The starting design is a 77-residue minibinder of three helices that lies against a helical surface of its target, Regulator of free ubiquitin chains 1 from Vanderwaltozyma polyspora.

Target sequence: MFIGMKSSSQLRQEALEYTYNANTPLKIYLKVCVSILDKAQLEFQKGDIFSAYVLYYRYADLIANKLSDHSELALVAERDQTVLHREEYYQLVKLELPAVLKIVEDLQKNIDLDYNKIQLSLSKNIAKQQKKPNHVSEPVLLPKTFNENRFNQSISFFNNMNSNITLENKMHGNNNNNTHQELLYPELPTLSNASYI

Starting binder sequence: SEREEEEIRRVRRILPIISALLQLAAAKVAGSDGEEAREVRAWESRFSRFRSAYRSGRISAEEARKRLLAIARILTS

Predicted starting complex, target first:
């Protein structure tokens, strides 16, 4: 895959092509999250920026937009396993997710910068081929008429996820244990439940 | 201990994330000499020293996790 051949919008569409089943246990999805993250980091280190972006974005979407509504998150602690899985989820939301969202944002800027360079170069070549520059009759300018609404929605989505997940505690309004211990950084309960890493 | 093993797993997951953030920041400021570029290079140096200290056992997994969280918050702000 050549750099500049795909926009971030195309990659986001690809990232969202996965199936979420709300009846699948939370513990299974937590393992899926770790697997997606591990693969995203491998693709990033290999220099496959497109694959890395798709996987980092999918990781963030699964955690913020799908698992946030998982029924096991609303359960009162009747079983040790469900408590452990809820606490692991909140750890991902508070610690890993904000950093991954920043990676997504930074990759997105680089991907779109390269994509826009290619689109501008193509526009320049078309104008030279026409001999007379007659851009007034061409209705759409590539960078400025690129669908800014979808781009802005993606940016708003990421900003909202950062704000809502890390600062508001709205998804965990009945869980106060992890606030206000020392102020430098909140600690989450740490449970030995992961089979990876 | 079981708690220590969980801290090691957390550090193992977080380290590559911070490394990726710093690599992206460094690429952004490559070749410039402004205040942002100097801060990025300072963070690369701090992260390199931190990683060396953790790998040599001079920093516990619990302390490493706390420092990585602080670094993540700075880099994501």

Helix 1 supplies most of the interface. Its Arg10 hydrogen-bonds to target Gln91, and its Arg13 forms a salt bridge with target Glu96. Further along, binder Ile17, Ala20, Leu21 and Leu24 cover a largely nonpolar patch that includes target Leu37, Phe44, Ala99, Val100 and Ile103. From helix 3, Leu69 rests on target Leu95, and Thr76 on target Ala99 and Lys102. All structures, and the effect of every substitution in the binder, are computed rather than measured.

## Trial 1: Glu7→Thr

Once Glu7→Thr is in the sequence, predicted affinity is probably lower, and the starting design is retained. Neither side chain at this helix 1 position steadily touches the target. The binder shifts, bringing its Glu6 near target Glu88. This repulsion, or threonine's poorer helix propensity, may be responsible.

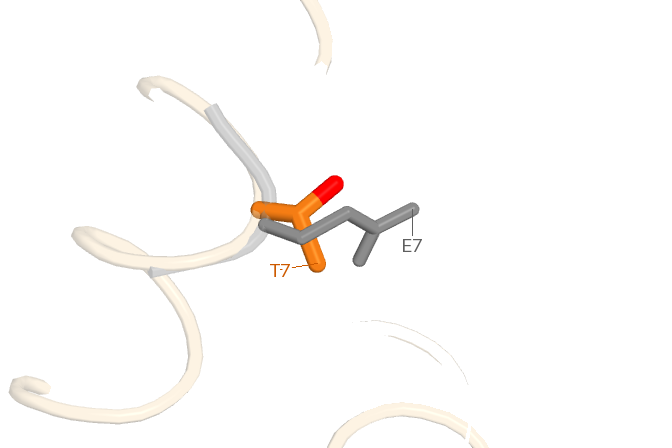
Glu7→Thr, with the old binder overlaid on the new pose, the old side chain gray and the new orange; target residues, blue in close-ups, are here too distant to draw. These views use one predicted model apiece and draw its polar contacts as dashes; the text counts only contacts that most of the models share.

## Trial 2: Phe50→Val

Engineered into the starting design, Phe50→Val tightens predicted binding and is carried forward. Neither residue at this helix 2 site has a lasting target contact, so the contacts do not explain the gain. The binder does move, and a smaller side chain may let its helices settle differently.

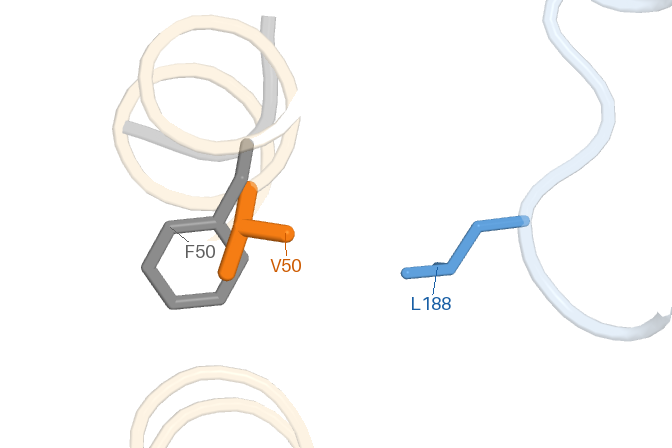
Phe50→Val and target Leu188, with the old binder overlaid on the new pose.

## Trial 3: Arg49→Ser

For the Arg49→Ser variant, computed affinity holds steady, and the substitution is not kept. Although the pose changes, neither arginine nor serine consistently engages the target from this part of helix 2, which suggests that the charge is dispensable.

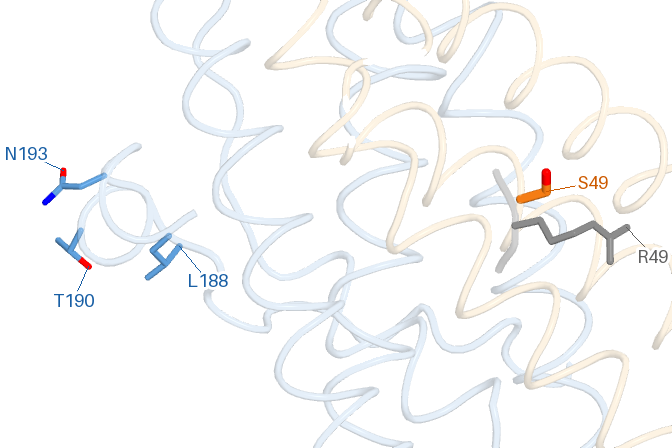
Arg49→Ser, shown with target Leu188, Thr190 and Asn193.

## Trial 4: Arg49→Leu and Arg67→Tyr

With Arg49→Leu and Arg67→Tyr in the sequence, predicted affinity is lower, and both are discarded. Neither arginine has a steady partner on the target. In the shifted pose, Leu49 on helix 2 meets target Asn193 and Ala194, and Tyr67 on helix 3 meets target Pro189 and Leu191. These contacts near the target's C-terminus apparently fail to offset some cost, which cannot be assigned to either substitution alone.

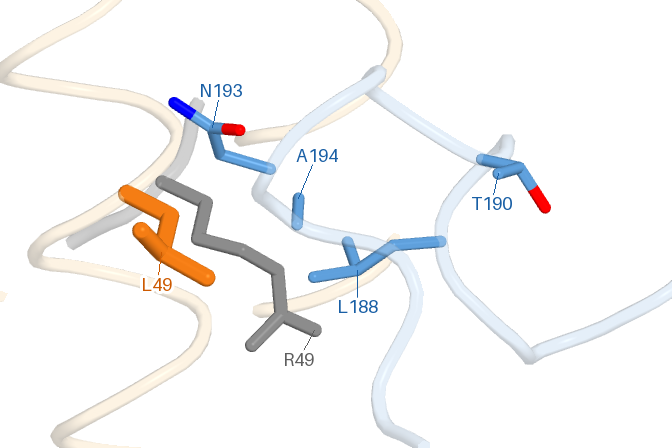
Arg49→Leu, shown with target Leu188, Thr190, Asn193 and Ala194.

## Trial 5: Ile17→Val and Ile74→Tyr

Introduced into the best design so far, Ile17→Val and Ile74→Tyr loosen modelled binding and are not kept. Ile17, midway along helix 1, lies against target Leu37, Glu96 and Ala99, whereas the shorter valine no longer reaches the glutamate. Binder Ala20 also parts from target Ile103. Position 74 on helix 3 has no stable contact in either form. Poorer central packing is a plausible cause, although the substitutions are not tested separately.

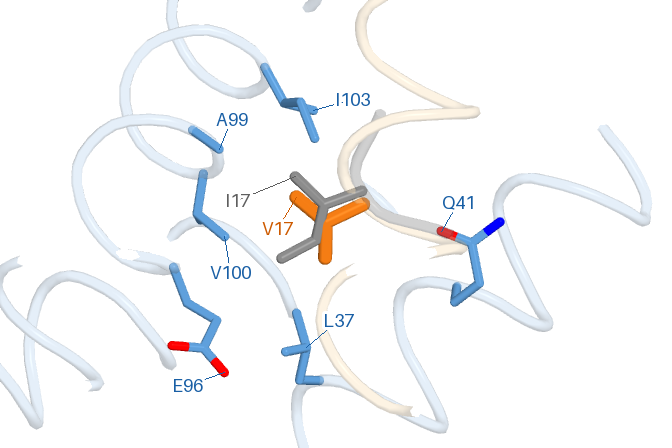
Ile17→Val among target Leu37, Glu96, Ala99, Val100 and Ile103.

## Trial 6: Val50→Pro and Arg73→Asn

For the variant with Val50→Pro and Arg73→Asn, predicted affinity is about the same, and neither is adopted. Position 50 still lacks a steady target contact, while Asn73 on helix 3, replacing an unengaged arginine, only grazes target Leu95, Phe146 and Tyr185. Proline usually disrupts helices, but the pair shows no net penalty.

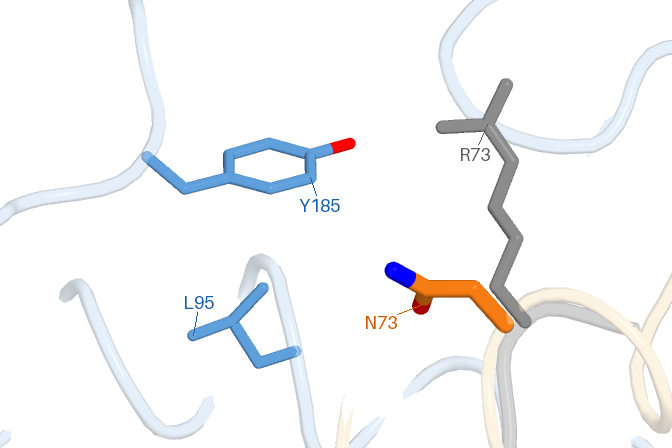
Arg73→Asn with target Leu95 and Tyr185, the old binder overlaid on the new pose.

## Trial 7: Leu69→Ser

Once Leu69→Ser is in the sequence, predicted affinity is higher, and it joins Val50 in the best design so far. Leucine on helix 3 sits against target Leu95, which serine merely brushes. Losing a nonpolar contact would not ordinarily help, so the benefit may come from the accompanying change of pose, which brings binder Arg9 against target Val34.

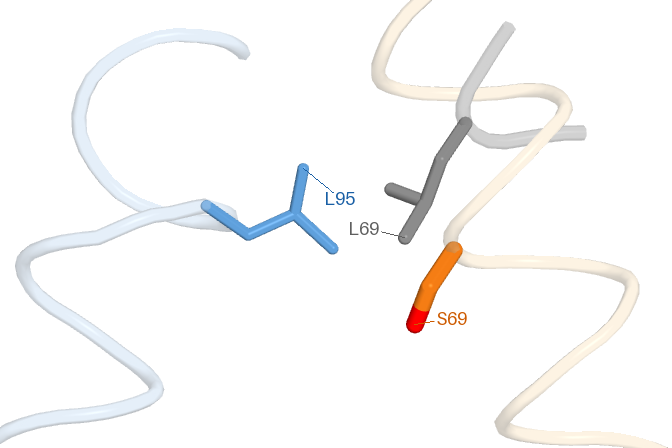
Leu69→Ser beside target Leu95.

## Trial 8: Glu2→Thr and Leu21→Tyr

Built into the best design so far, Glu2→Thr and Leu21→Tyr preserve predicted binding and are not carried forward. At the start of helix 1, Glu2 touches target Leu84 and hydrogen-bonds to target His85; threonine loses the bond and most of the packing. Tyr21 keeps the leucine's contacts with target Lys102 and Ile103 and adds target Ala99. The effects may cancel, or both may be small.

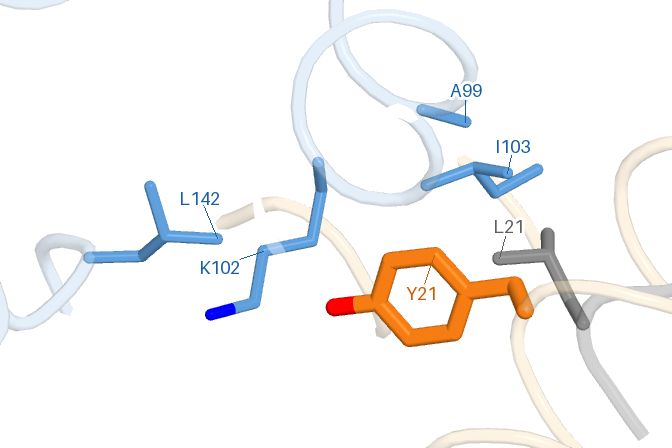
Leu21→Tyr, shown with target Ala99, Lys102, Ile103 and Leu142.

## Trial 9: Arg12→Gln

For the Arg12→Gln variant, modelled affinity holds steady, so the best design so far stands. Glutamine maintains this helix 1 position's contact with target Val34 but gives up the salt bridge to target Asp38. That bridge seems to contribute little, as is common where water competes for the charges.

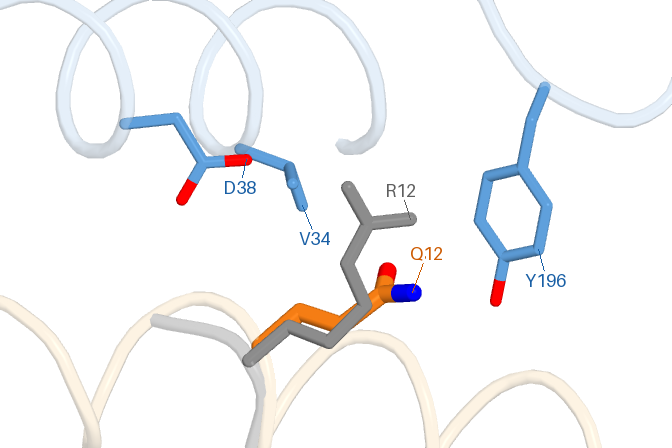
Arg12→Gln, shown with target Val34, Asp38 and Tyr196.

## Trial 10: Ala20→Thr and Glu39→Arg

With Ala20→Thr and Glu39→Arg in place, predicted affinity is unchanged, and neither is retained. Like alanine, Thr20 fits against target Phe44 and Ile103, and it adds hydrogen bonds to target Gln41 and Tyr56. Position 39 on helix 2 makes no persistent contact with either charge. The new bonds may only repay the cost of taking a hydroxyl out of water.

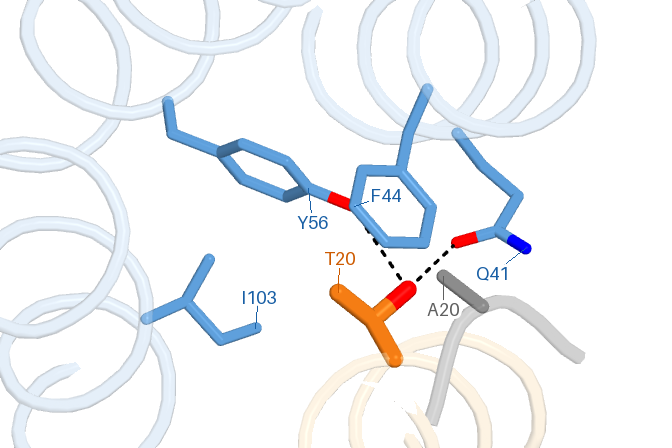
Ala20→Thr among target Gln41, Phe44, Tyr56 and Ile103.

## Trial 11: Glu6→Val and Arg12→Gln

Engineered into the best design so far, Glu6→Val and Arg12→Gln slightly tighten predicted binding, and both are carried forward. Glu6 on helix 1 holds a negative charge against target Glu88, whereas valine keeps the contact without the repulsion. Gln12 again touches target Val34 and forgoes the bridge to target Asp38. Since Arg12→Gln alone is neutral, the small gain probably comes from position 6.

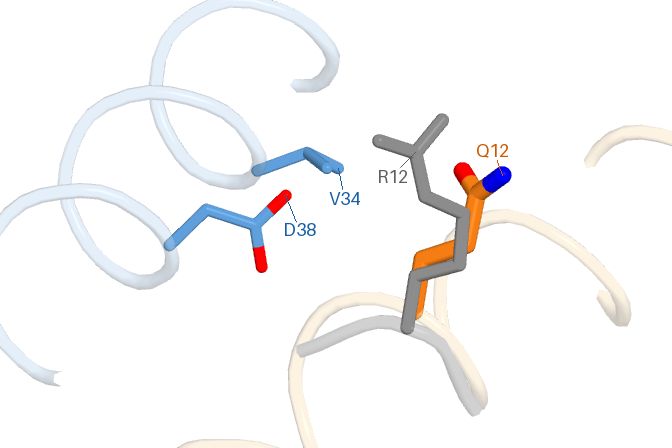
Arg12→Gln beside target Val34 and Asp38.

## Trial 12: Ala20→Thr and Gln23→Phe

For the variant with Ala20→Thr and Gln23→Phe, computed affinity stays level, and the pair is set aside. Thr20 hydrogen-bonds to target Tyr56, but the alanine's backbone bond to target Gln41 is lost. A helical turn away, Phe23 keeps contact with target Phe44 and reaches target Leu188 and Leu191, while losing the glutamine's hydrogen bond to the Phe44 backbone. These exchanges appear to balance.

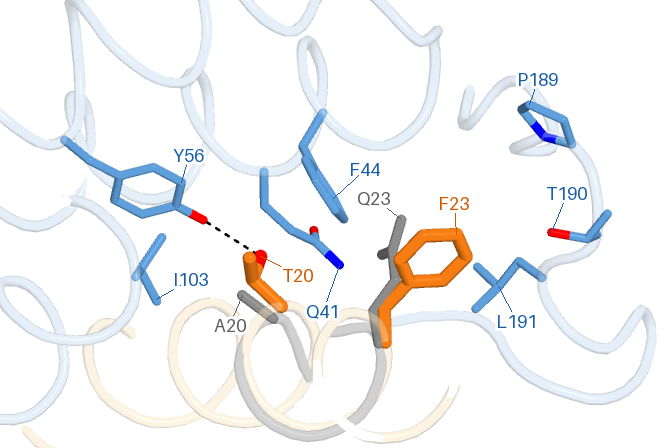
Ala20→Thr and Gln23→Phe, shown with target Gln41, Phe44, Tyr56, Ile103 and Leu191.

## Trial 13: Lys28→His

Once Lys28→His is in the sequence, expected affinity is unchanged, and lysine stays. Near the end of helix 1, Lys28 forms a salt bridge with target Asp106 but also approaches the positive charge of target Lys102. Histidine engages neither, so an attraction and a repulsion are probably lost together.

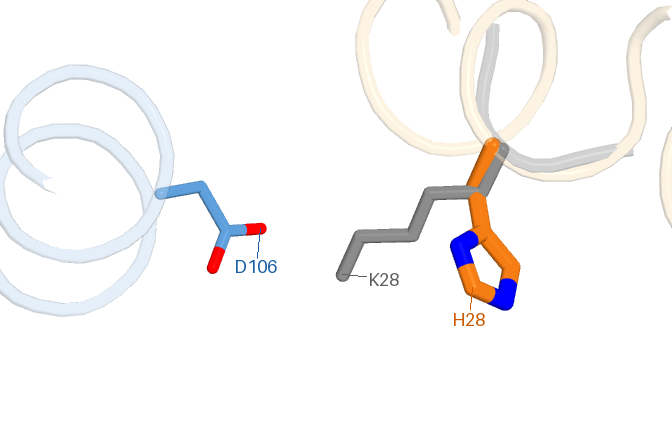
Lys28→His, shown with target Asp106.

## Trial 14: Ser19→His

Placed in the best design so far, Ser19→His preserves modelled binding and is not adopted. Serine on helix 1 touches target Gln41; histidine also hydrogen-bonds to it and extends to target Gln45. These polar partners may be served equally well by water.

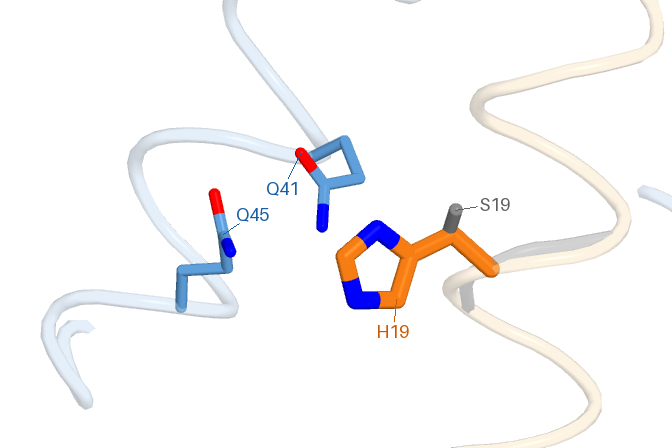
Ser19→His beside target Gln41 and Gln45.

## Trial 15: Leu24→Met

For the Leu24→Met variant, predicted affinity holds steady, and leucine is retained. Both side chains reach from helix 1 to target Phe44, Ile103 and Asp106. Methionine adds target Lys102, which binder Leu21 releases. The site appears to accept either nonpolar residue.

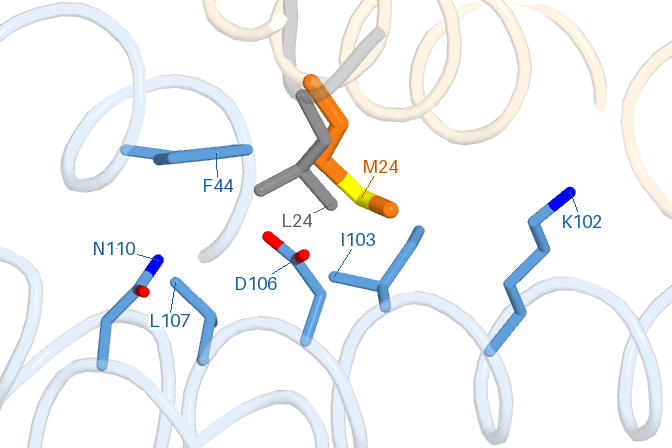
Leu24→Met among target Phe44, Lys102, Ile103, Asp106 and Leu107.

## Trial 16: Ala20→Thr and Gln23→Met

With Ala20→Thr and Gln23→Met in the sequence, computed affinity is unchanged, and neither is kept. Position 20 again trades its backbone hydrogen bond with target Gln41 for a bond to target Tyr56. Met23 still lies on target Phe44 but no longer bonds to its backbone, suggesting that this bond is not essential.

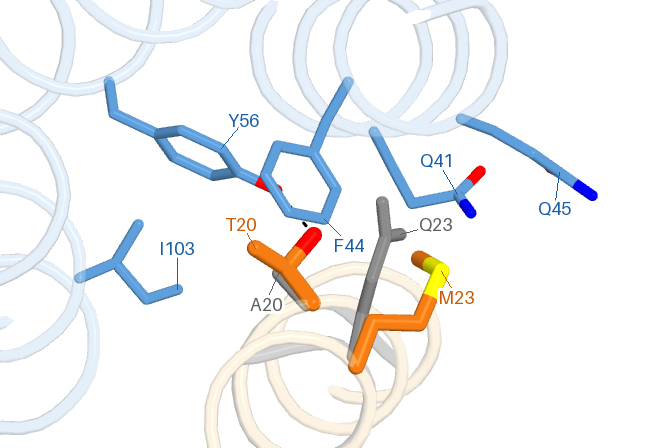
Ala20→Thr and Gln23→Met, shown with target Gln41, Phe44, Gln45, Tyr56 and Ile103.

## The best design and the target's preferences

The best design overall is that of trial 11, carrying Glu6→Val, Arg12→Gln, Phe50→Val and Leu69→Ser. It is predicted to bind far better than the starting design, and its interface is modelled with confidence.

Final binder sequence: SEREEVEIRRVQRILPIISALLQLAAAKVAGSDGEEAREVRAWESRFSRVRSAYRSGRISAEEARKRLSAIARILTS

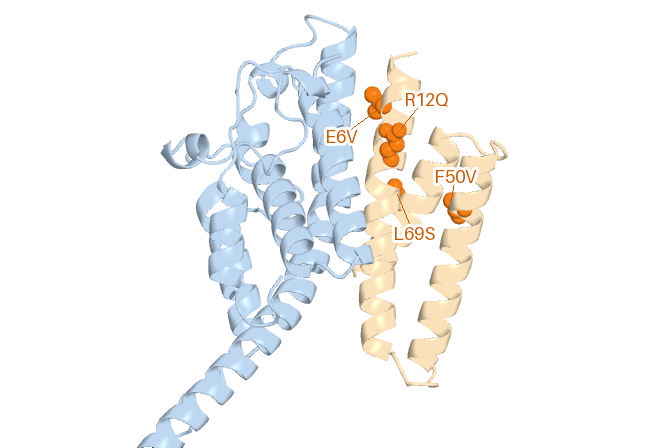
The whole final complex, with the target pale blue, the binder pale orange and the side chains that differ from the start as orange spheres.

The predictions favor an interface carried by helix 1, with nonpolar Pro16, Ile17, Ala20, Leu21 and Leu24 covering target Leu37, Phe44, Val100 and Ile103. Position 24 accepts methionine, and in paired substitutions position 20 tolerates threonine and position 21 tyrosine. Isoleucine is the safer choice at 17, although valine is tested only alongside another change. Earlier in the helix, binder Arg9 and Arg13 pair with target Glu88, and Arg13 also with target Glu96. Beside this acidic patch, a neutral residue at binder position 6 appears slightly preferable to glutamate.

Outside helix 1, the predictions favor valine over phenylalanine at 50 and serine over leucine at 69, possibly through how the binder sits. They disfavor Leu49 with Tyr67, Val17 with Tyr74, and probably Thr7. Variants that add hydrogen bonds at binder positions 19 or 20, or extend nonpolar side chains toward the target's C-terminus, show no predicted gain.